# Varying an antibody Fv against spermidine N(1)-acetyltransferase

This site on bacterial spermidine N(1)-acetyltransferase posed a mixed chemical problem. Its helices and loops placed hydrophobic side chains beside basic residues and exposed backbone, so a binder had to cover greasy surface while compensating polar groups for the water it displaced. All structures and binding outcomes here were computed, and none came from an assay.

Target sequence: MEIDLVHRRAEFQIIVAPDQQGKGIATRATRLALDYGFKVLNLHKIFLHVDKENAKAIHVYTKLGFQPEGELVDEFFANGQYRSVLRMYMLQKSYLNKA

Starting Fv: VH: EVQLVESGGGLVQPGGSLRLSCAASGFTISNNIMNWVRQAPGKGLEWVGEIIPKSNGSTTHYAESVKGRFTISRDDSKNSLYLQMNSLKTEDTAVYYCARQKQQFDSDPDDGDDSEPWGQGTTVTVSS VL: DIVMTQTPLSLSVTPGQPASISCKSSQSGFLGPLDFNLNWVLQKPGQSPQRLIYEVSNRDSGVPDRFSGSGSGTDFTLKISRVEAEDVGVYYCMQSMDGYTFGQGTKLEIK

Structure prediction before any mutation:
Amino acid sequence: MEIDLVHRRAEFQIIVAPDQQGKGIATRATRLALDYGFKVLNLHKIFLHVDKENAKAIHVYTKLGFQPEGELVDEFFANGQYRSVLRMYMLQKSYLNKA
Amino acid sequence: EVQLVESGGGLVQPGGSLRLSCAASGFTISNNIMNWVRQAPGKGLEWVGEIIPKSNGSTTHYAESVKGRFTISRDDSKNSLYLQMNSLKTEDTAVYYCARQKQQFDSDPDDGDDSEPWGQGTTVTVSS
Amino acid sequence: DIVMTQTPLSLSVTPGQPASISCKSSQSGFLGPLDFNLNWVLQKPGQSPQRLIYEVSNRDSGVPDRFSGSGSGTDFTLKISRVEAEDVGVYYCMQSMDGYTFGQGTKLEIK
């Protein structure tokens, strides 16, 4: 997690090895990061970046309540082509309203 | 109170088409994940598909058994959900329910209660 | 695809006695909250389905405290500490992270 305490926001980053996908590792890390960032660090906003073509990850982040806020066009080069990234965010009050 | 009411069911021949409606009240349909679920006579519950909140792009997802034949849409001005069913088969005979699903960390906490109600269902019969 | 497997598929219980229903998922979720997106749904005779338990163990409003949910990973359980006549119906476990996937249902009857 990369943190900006002046603006009370942080970037959440996670990479799951292909043979570990579907085992719940990324979600446990995501929940721990949200809990620590919003409750301990008192952050206002946590955001993440996801490959625009990773529909499965986008779907899971959507179900959690992350909202899209922008696309970074041709943000990185992989597999012989440029790939765009979707930036998604969650605000502290959305997390803390959950009982 | 949060409420869902399905309508539009009926008798249709195989290969026919039918459009189901789900009217929502007490919450804003476009802020929620909305699902269609069906139950064939004497059978269990089967998921049909979903539509994602408007702020997340209103994308749709479908069970494999209905992909390419069924289409979910939403009319935000009428606060209503729709299921367009084409190329109907006898195995599509069921009671069809709409159901509200809230995102786990809701960005709009004032949008009704936290319930995830189901409608009363509307019956579709596909028979020669 | 996630498969939810319930056991037993049928229960016949004397009023006042406990009941227990098991639900197993064929896999855990991709990003973890699927461990917490396990729900229990009851369909009483002639009625629409209604949610009883969400996030494994949380009772919905109005659900009596004789209903309790537990489990983690891929193994989940619904318990009714004292079955009453109004508890008859079909109980489904349901994952809600990636579409809805239902178990086969467990029919609860009173002896």

Numbering is sequential along each chain, and binder residues are marked heavy or light. Each candidate was compared with its parent, the best design up to that point.

## 1. Light G29M

Light Gly29, in CDR-L1, only grazed target Gly22 and Lys23. Our model estimated that G29M diminished binding, and the parent was kept. No reliable pose emerged, so the cause was uncertain, though the loop may have needed glycine's flexibility or small size.

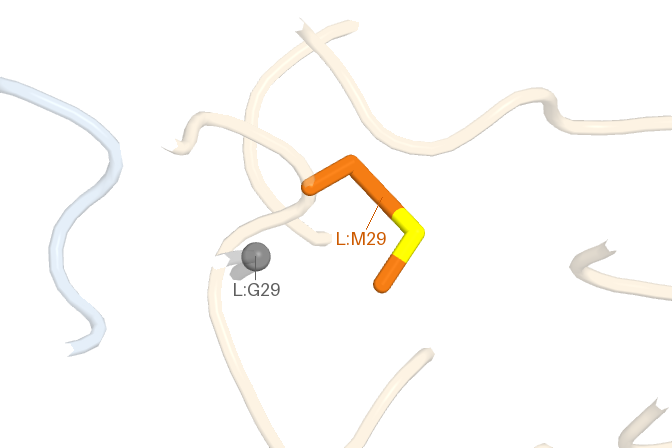
Light G29M laid onto the parent's pose, with the old residue gray and the new orange; target residues, blue in close-ups, were too distant to draw. Only one of the repeated predictions is pictured each time, with dashes for its possible hydrogen bonds; a bond that most other predictions lack is treated as absent in the text.

## 2. Heavy N56M

Heavy Asn56, in CDR-H2, rested against target Thr62 and hydrogen-bonded to target Gln67 and the backbone of target Phe66. The predicted consequence of N56M was a large loss of binding, so asparagine stayed. The complex could not be modelled confidently, but methionine is longer and lacks the amide that probably anchored this loop.

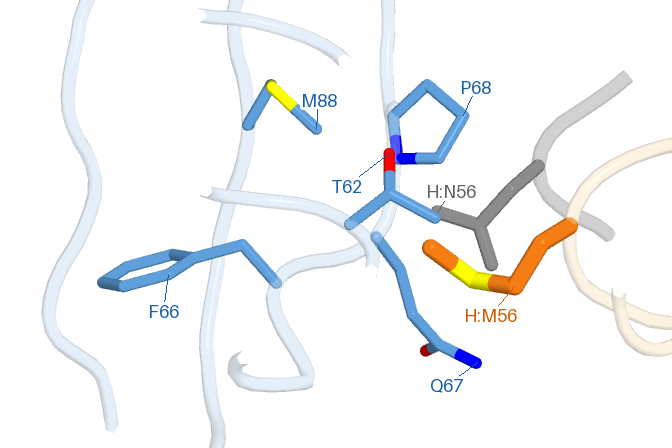
Heavy N56M with target Thr62, Phe66, Gln67, Pro68 and Met88.

## 3. Heavy N56S

N56S put a small hydroxyl side chain where heavy Asn56 had met target Thr62, Phe66 and Gln67. Against the parent, computed binding was worse, and the replacement was dropped. Again there was no trustworthy pose. Serine can form hydrogen bonds, but may have been too short to reach the same partners.

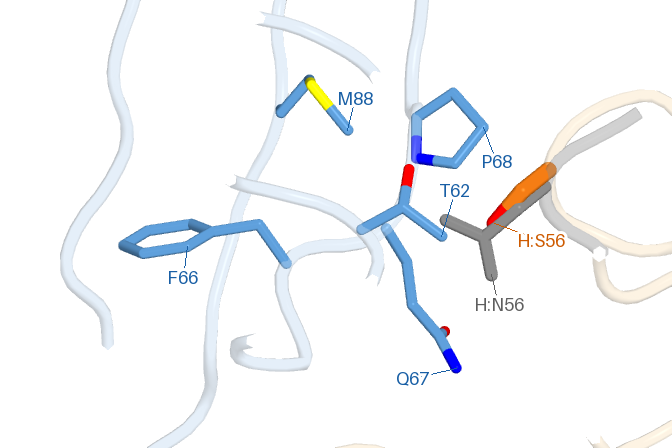
Heavy N56S with target Thr62, Phe66, Gln67, Pro68 and Met88.

## 4. Light L31I

Light Leu31, in CDR-L1, contacted target Ala26, Val60 and Tyr61, while its backbone hydrogen-bonded to target Thr27. The L31I candidate was predicted to bind about as strongly as the parent, which was retained. Isoleucine merely brushed target Gly24, and the contacts did not explain why giving up so much cost so little.

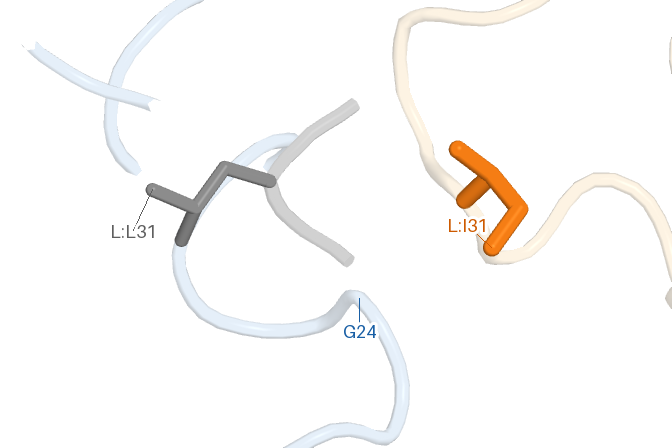
Light L31I near target Gly24, with the parent laid onto the new pose.

## 5. Light E55D

Light Glu55, in CDR-L2, formed a salt bridge with target Lys98. Our model estimated that E55D left binding essentially unchanged, so glutamate stayed. The shorter aspartate found no lasting partner, and light-chain packing against target Ala26, Thr27 and Val60 also thinned. The bridge may have contributed little, as often happens when water competes for charged groups.

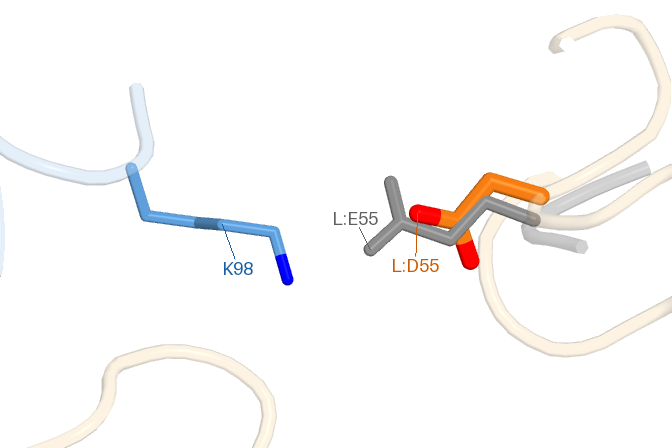
Light E55D with target Lys98.

## 6. Heavy E50R

Heavy Glu50, in CDR-H2, hydrogen-bonded to target His59 and formed a salt bridge with target Lys63. E50R brought a large predicted loss of binding and was discarded. No dependable pose was obtained. A likely reason was that a bulky positive group now faced the lysine that glutamate had neutralized.

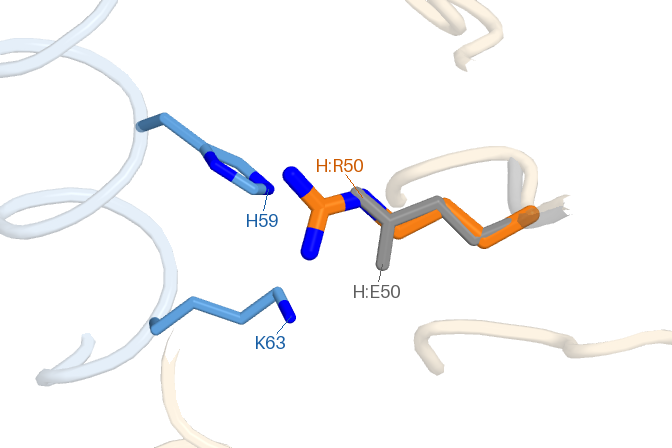
Heavy E50R laid onto the parent's pose, with target His59 and Lys63.

## 7. Light S28T

Light Ser28, in CDR-L1, hydrogen-bonded to the backbone of target Gly22. Compared with the parent, S28T was roughly equivalent in modelled binding and was not adopted. Threonine made no persistent contact, suggesting that this hydrogen bond was dispensable.

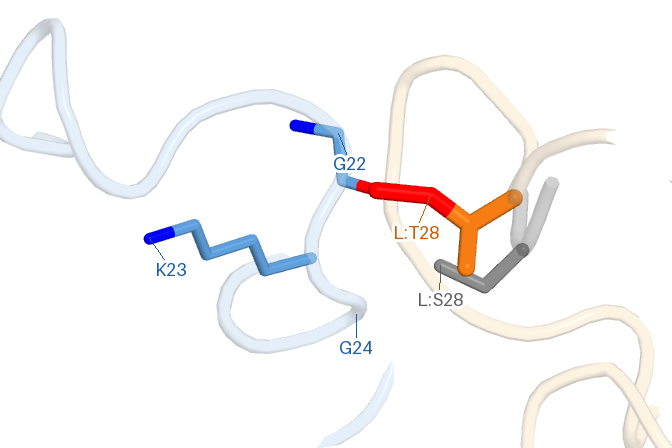
Light S28T with target Gly22, Lys23 and Gly24.

## 8. Light P33L

Light Pro33, in CDR-L1, lay against target Thr27. The P33L candidate was predicted to bind more strongly and became the parent.

Leucine took over the contact with target Ala26 from light Leu31. Along the loop, light Phe30 gained packing against target Val60, light Asp35 against target Thr27, and light Phe36 against target Thr30. Proline's ring restricts the backbone, so a flexible hydrophobic residue may have let the whole loop settle more closely onto the helices.

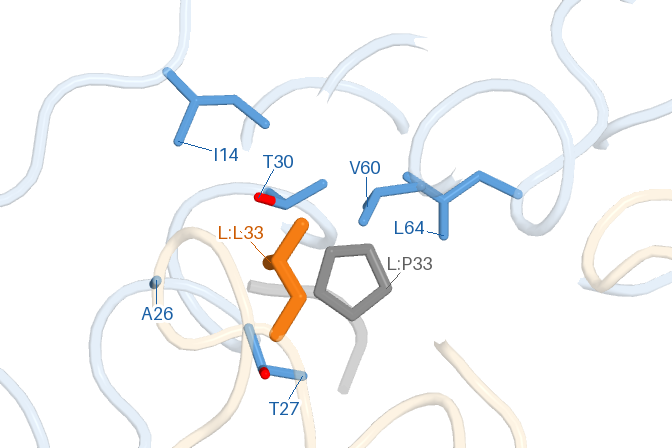
Light P33L with target Ile14, Ala26, Thr27, Thr30, Val60 and Leu64, the previous parent laid onto the new pose.

## 9. Light D35T

Light Asp35, in CDR-L1, now leaned on target Thr27. Our model estimated that D35T weakened binding, so aspartate was kept. Threonine held no stable contact. Although light Leu33 reached target Val60, light Leu31 lost target Tyr61 and light Phe36 lost target Thr30. Threonine branches next to the backbone and may have disturbed the loop's shape.

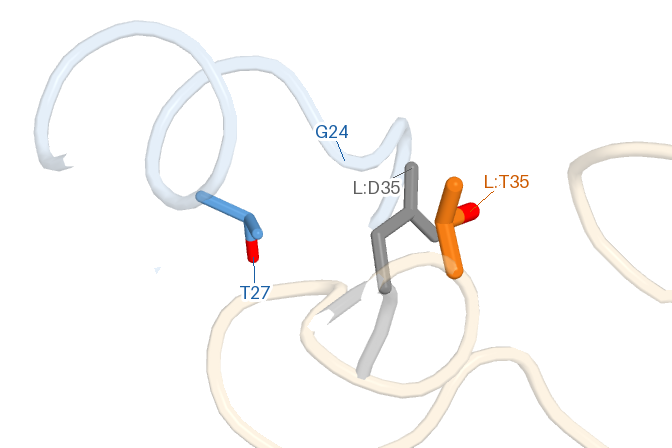
Light D35T with target Gly24 and Thr27.

## 10. Light F36H

Light Phe36, in CDR-L1, nestled among target Thr27, Thr30, Arg31 and Leu64. The computed effect of F36H on binding was a loss, and the parent stood.

Of those partners, histidine kept only target Arg31, which gained a hydrogen bond from heavy Gln104 but lost the salt bridge it had by then formed with light Glu55. Light Leu33 picked up target Val60, while light Asp35 left target Thr27 and heavy His61 left target His59. The smaller, more polar ring probably covered this patch less well.

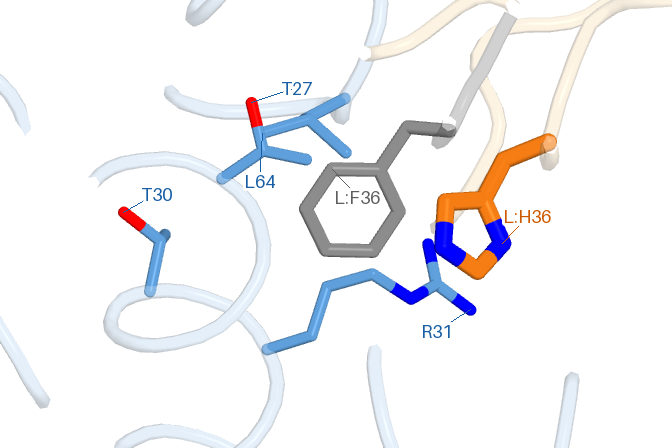
Light F36H with target Thr27, Thr30, Arg31 and Leu64.

## 11. Heavy N56S

N56S recurred on the parent carrying light P33L, where heavy Asn56 still engaged target Thr62, Phe66 and Gln67. Relative to that parent, predicted binding was worse, and asparagine remained.

Serine only skimmed target Thr62 and Pro68, without the original hydrogen bonds, which supported the idea that it lacked reach. Heavy Phe105 also lost contact with target Lys98, as did heavy Pro109 with target Asn97.

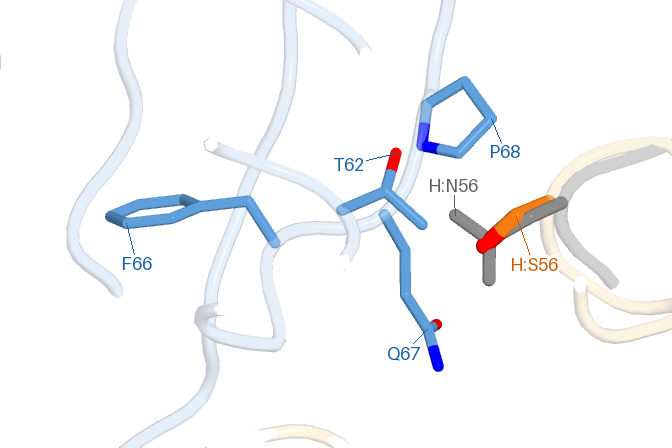
Heavy N56S with target Thr62, Phe66, Gln67 and Pro68.

## 12. Heavy Q104V

Heavy Gln104, in CDR-H3, touched target Leu64 and shared a backbone-to-backbone hydrogen bond with target Lys63. The Q104V candidate was expected to bind more tightly, so the parent became light P33L + heavy Q104V.

Valine preserved both interactions. Heavy Gln101 and light Met97 gained packing against target Lys63, and light Leu31 against target Ala57, while heavy Pro109 lost target Asn97 and light Phe30 lost target Lys56. Valine favors an extended backbone, so it may have steadied the loop in its hydrogen-bonding shape.

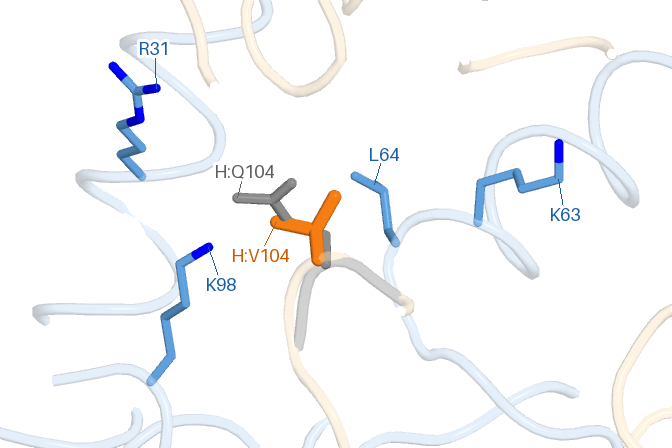
Heavy Q104V with target Arg31, Lys63, Leu64 and Lys98.

## 13. Light F30V

Light Phe30, in CDR-L1, sat against target Val60. Our model estimated that F30V made little difference to binding, and it was not carried forward. Valine contacted target Lys56 and Val60, while light Met97 lost its packing against target Lys63. A smaller hydrophobic side chain apparently sufficed here.

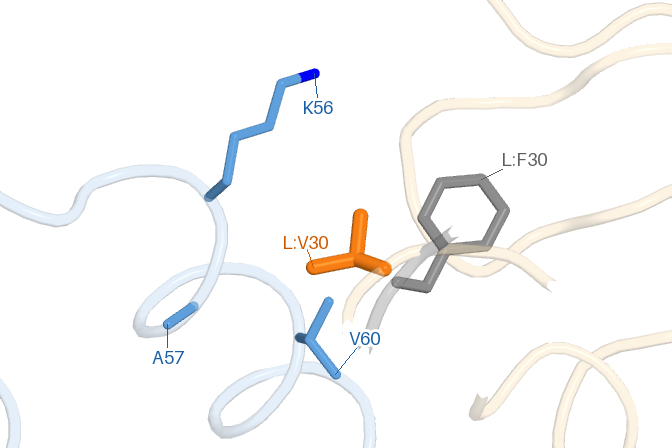
Light F30V with target Lys56, Ala57 and Val60.

## 14. Heavy E50W

Heavy Glu50 still paired with target His59 and Lys63. The modelled consequence of E50W was a severe loss of binding, so glutamate was retained. No convincing pose was found. Because neutral tryptophan, like positive arginine, fared so poorly, repulsion alone seemed an insufficient explanation: both removed the carboxylate and added bulk.

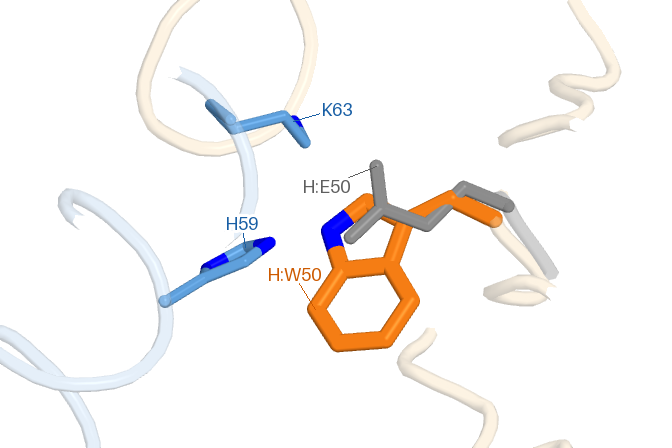
Heavy E50W laid onto the parent's pose, with target His59 and Lys63.

## 15. Light S28T

In this parent, light Ser28 had no consistent target contact. S28T came out about level in predicted binding, and serine stayed. Threonine lay against target Gln21 and Gly22, but contact with this target loop seemed to add little.

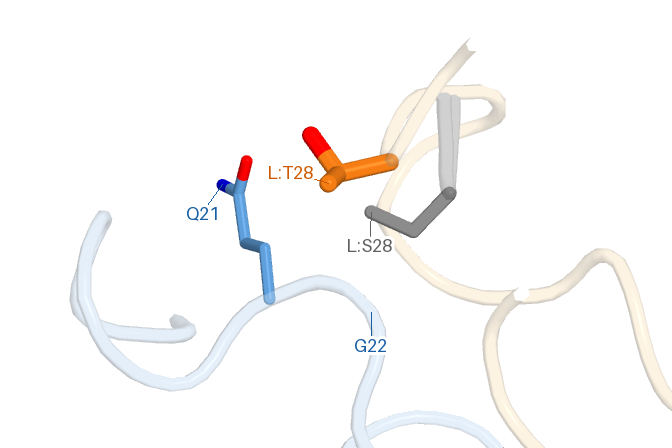
Light S28T with target Gln21 and Gly22.

## 16. Heavy D106S

Heavy Asp106, in CDR-H3, made only glancing contact with target Ser94 and Asn97. The D106S candidate was predicted to bind more strongly than the parent and replaced it.

Serine fitted against target Gly65. Heavy Asn56 gained a hydrogen bond to target Thr62 and packing against target Gln67, and the backbone of heavy Gln103 hydrogen-bonded to target Lys98. An unpaired carboxylate is costly to strip of water, so a small neutral residue may have allowed a closer approach.

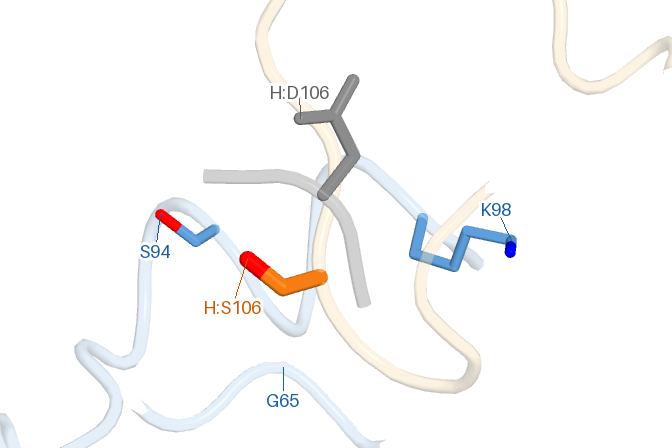
Heavy D106S with target Gly65, Ser94 and Lys98.

## What this target wanted from a binder

The best design combined light P33L + heavy Q104V + heavy D106S. Its predicted binding was far better than the start's, and its interface was modelled with confidence.

Final Fv: VH: EVQLVESGGGLVQPGGSLRLSCAASGFTISNNIMNWVRQAPGKGLEWVGEIIPKSNGSTTHYAESVKGRFTISRDDSKNSLYLQMNSLKTEDTAVYYCARQKQVFSSDPDDGDDSEPWGQGTTVTVSS VL: DIVMTQTPLSLSVTPGQPASISCKSSQSGFLGLLDFNLNWVLQKPGQSPQRLIYEVSNRDSGVPDRFSGSGSGTDFTLKISRVEAEDVGVYYCMQSMDGYTFGQGTKLEIK

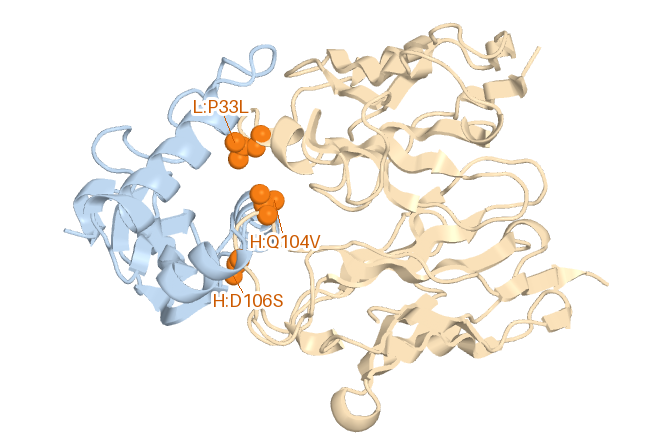
The whole final complex, with the target pale blue, the binder pale orange and side chains differing from the start as orange spheres.

The predictions favored precise polar partners along target His59 to Gln67: a carboxylate at heavy 50 for target His59 and Lys63, and asparagine's amide at heavy 56 for target Thr62 and the target Phe66 backbone. In CDR-H3 they preferred compact valine at heavy 104 and small, neutral serine at heavy 106. Between them, heavy Phe105 covered target Leu34, Leu64, Met90 and Tyr95, although no replacement tested its importance.

In CDR-L1 the predictions favored hydrophobic leucine at light 33, aspartate at light 35 and a nonpolar ring at light 36, together covering the target helix around Thr27. Light 28, 30, 31 and 55 tolerated replacements of similar character. The predictions argued against bulky, nonacidic residues at heavy 50, loss of the amide at heavy 56, methionine at light 29, threonine at light 35 and a polar ring at light 36.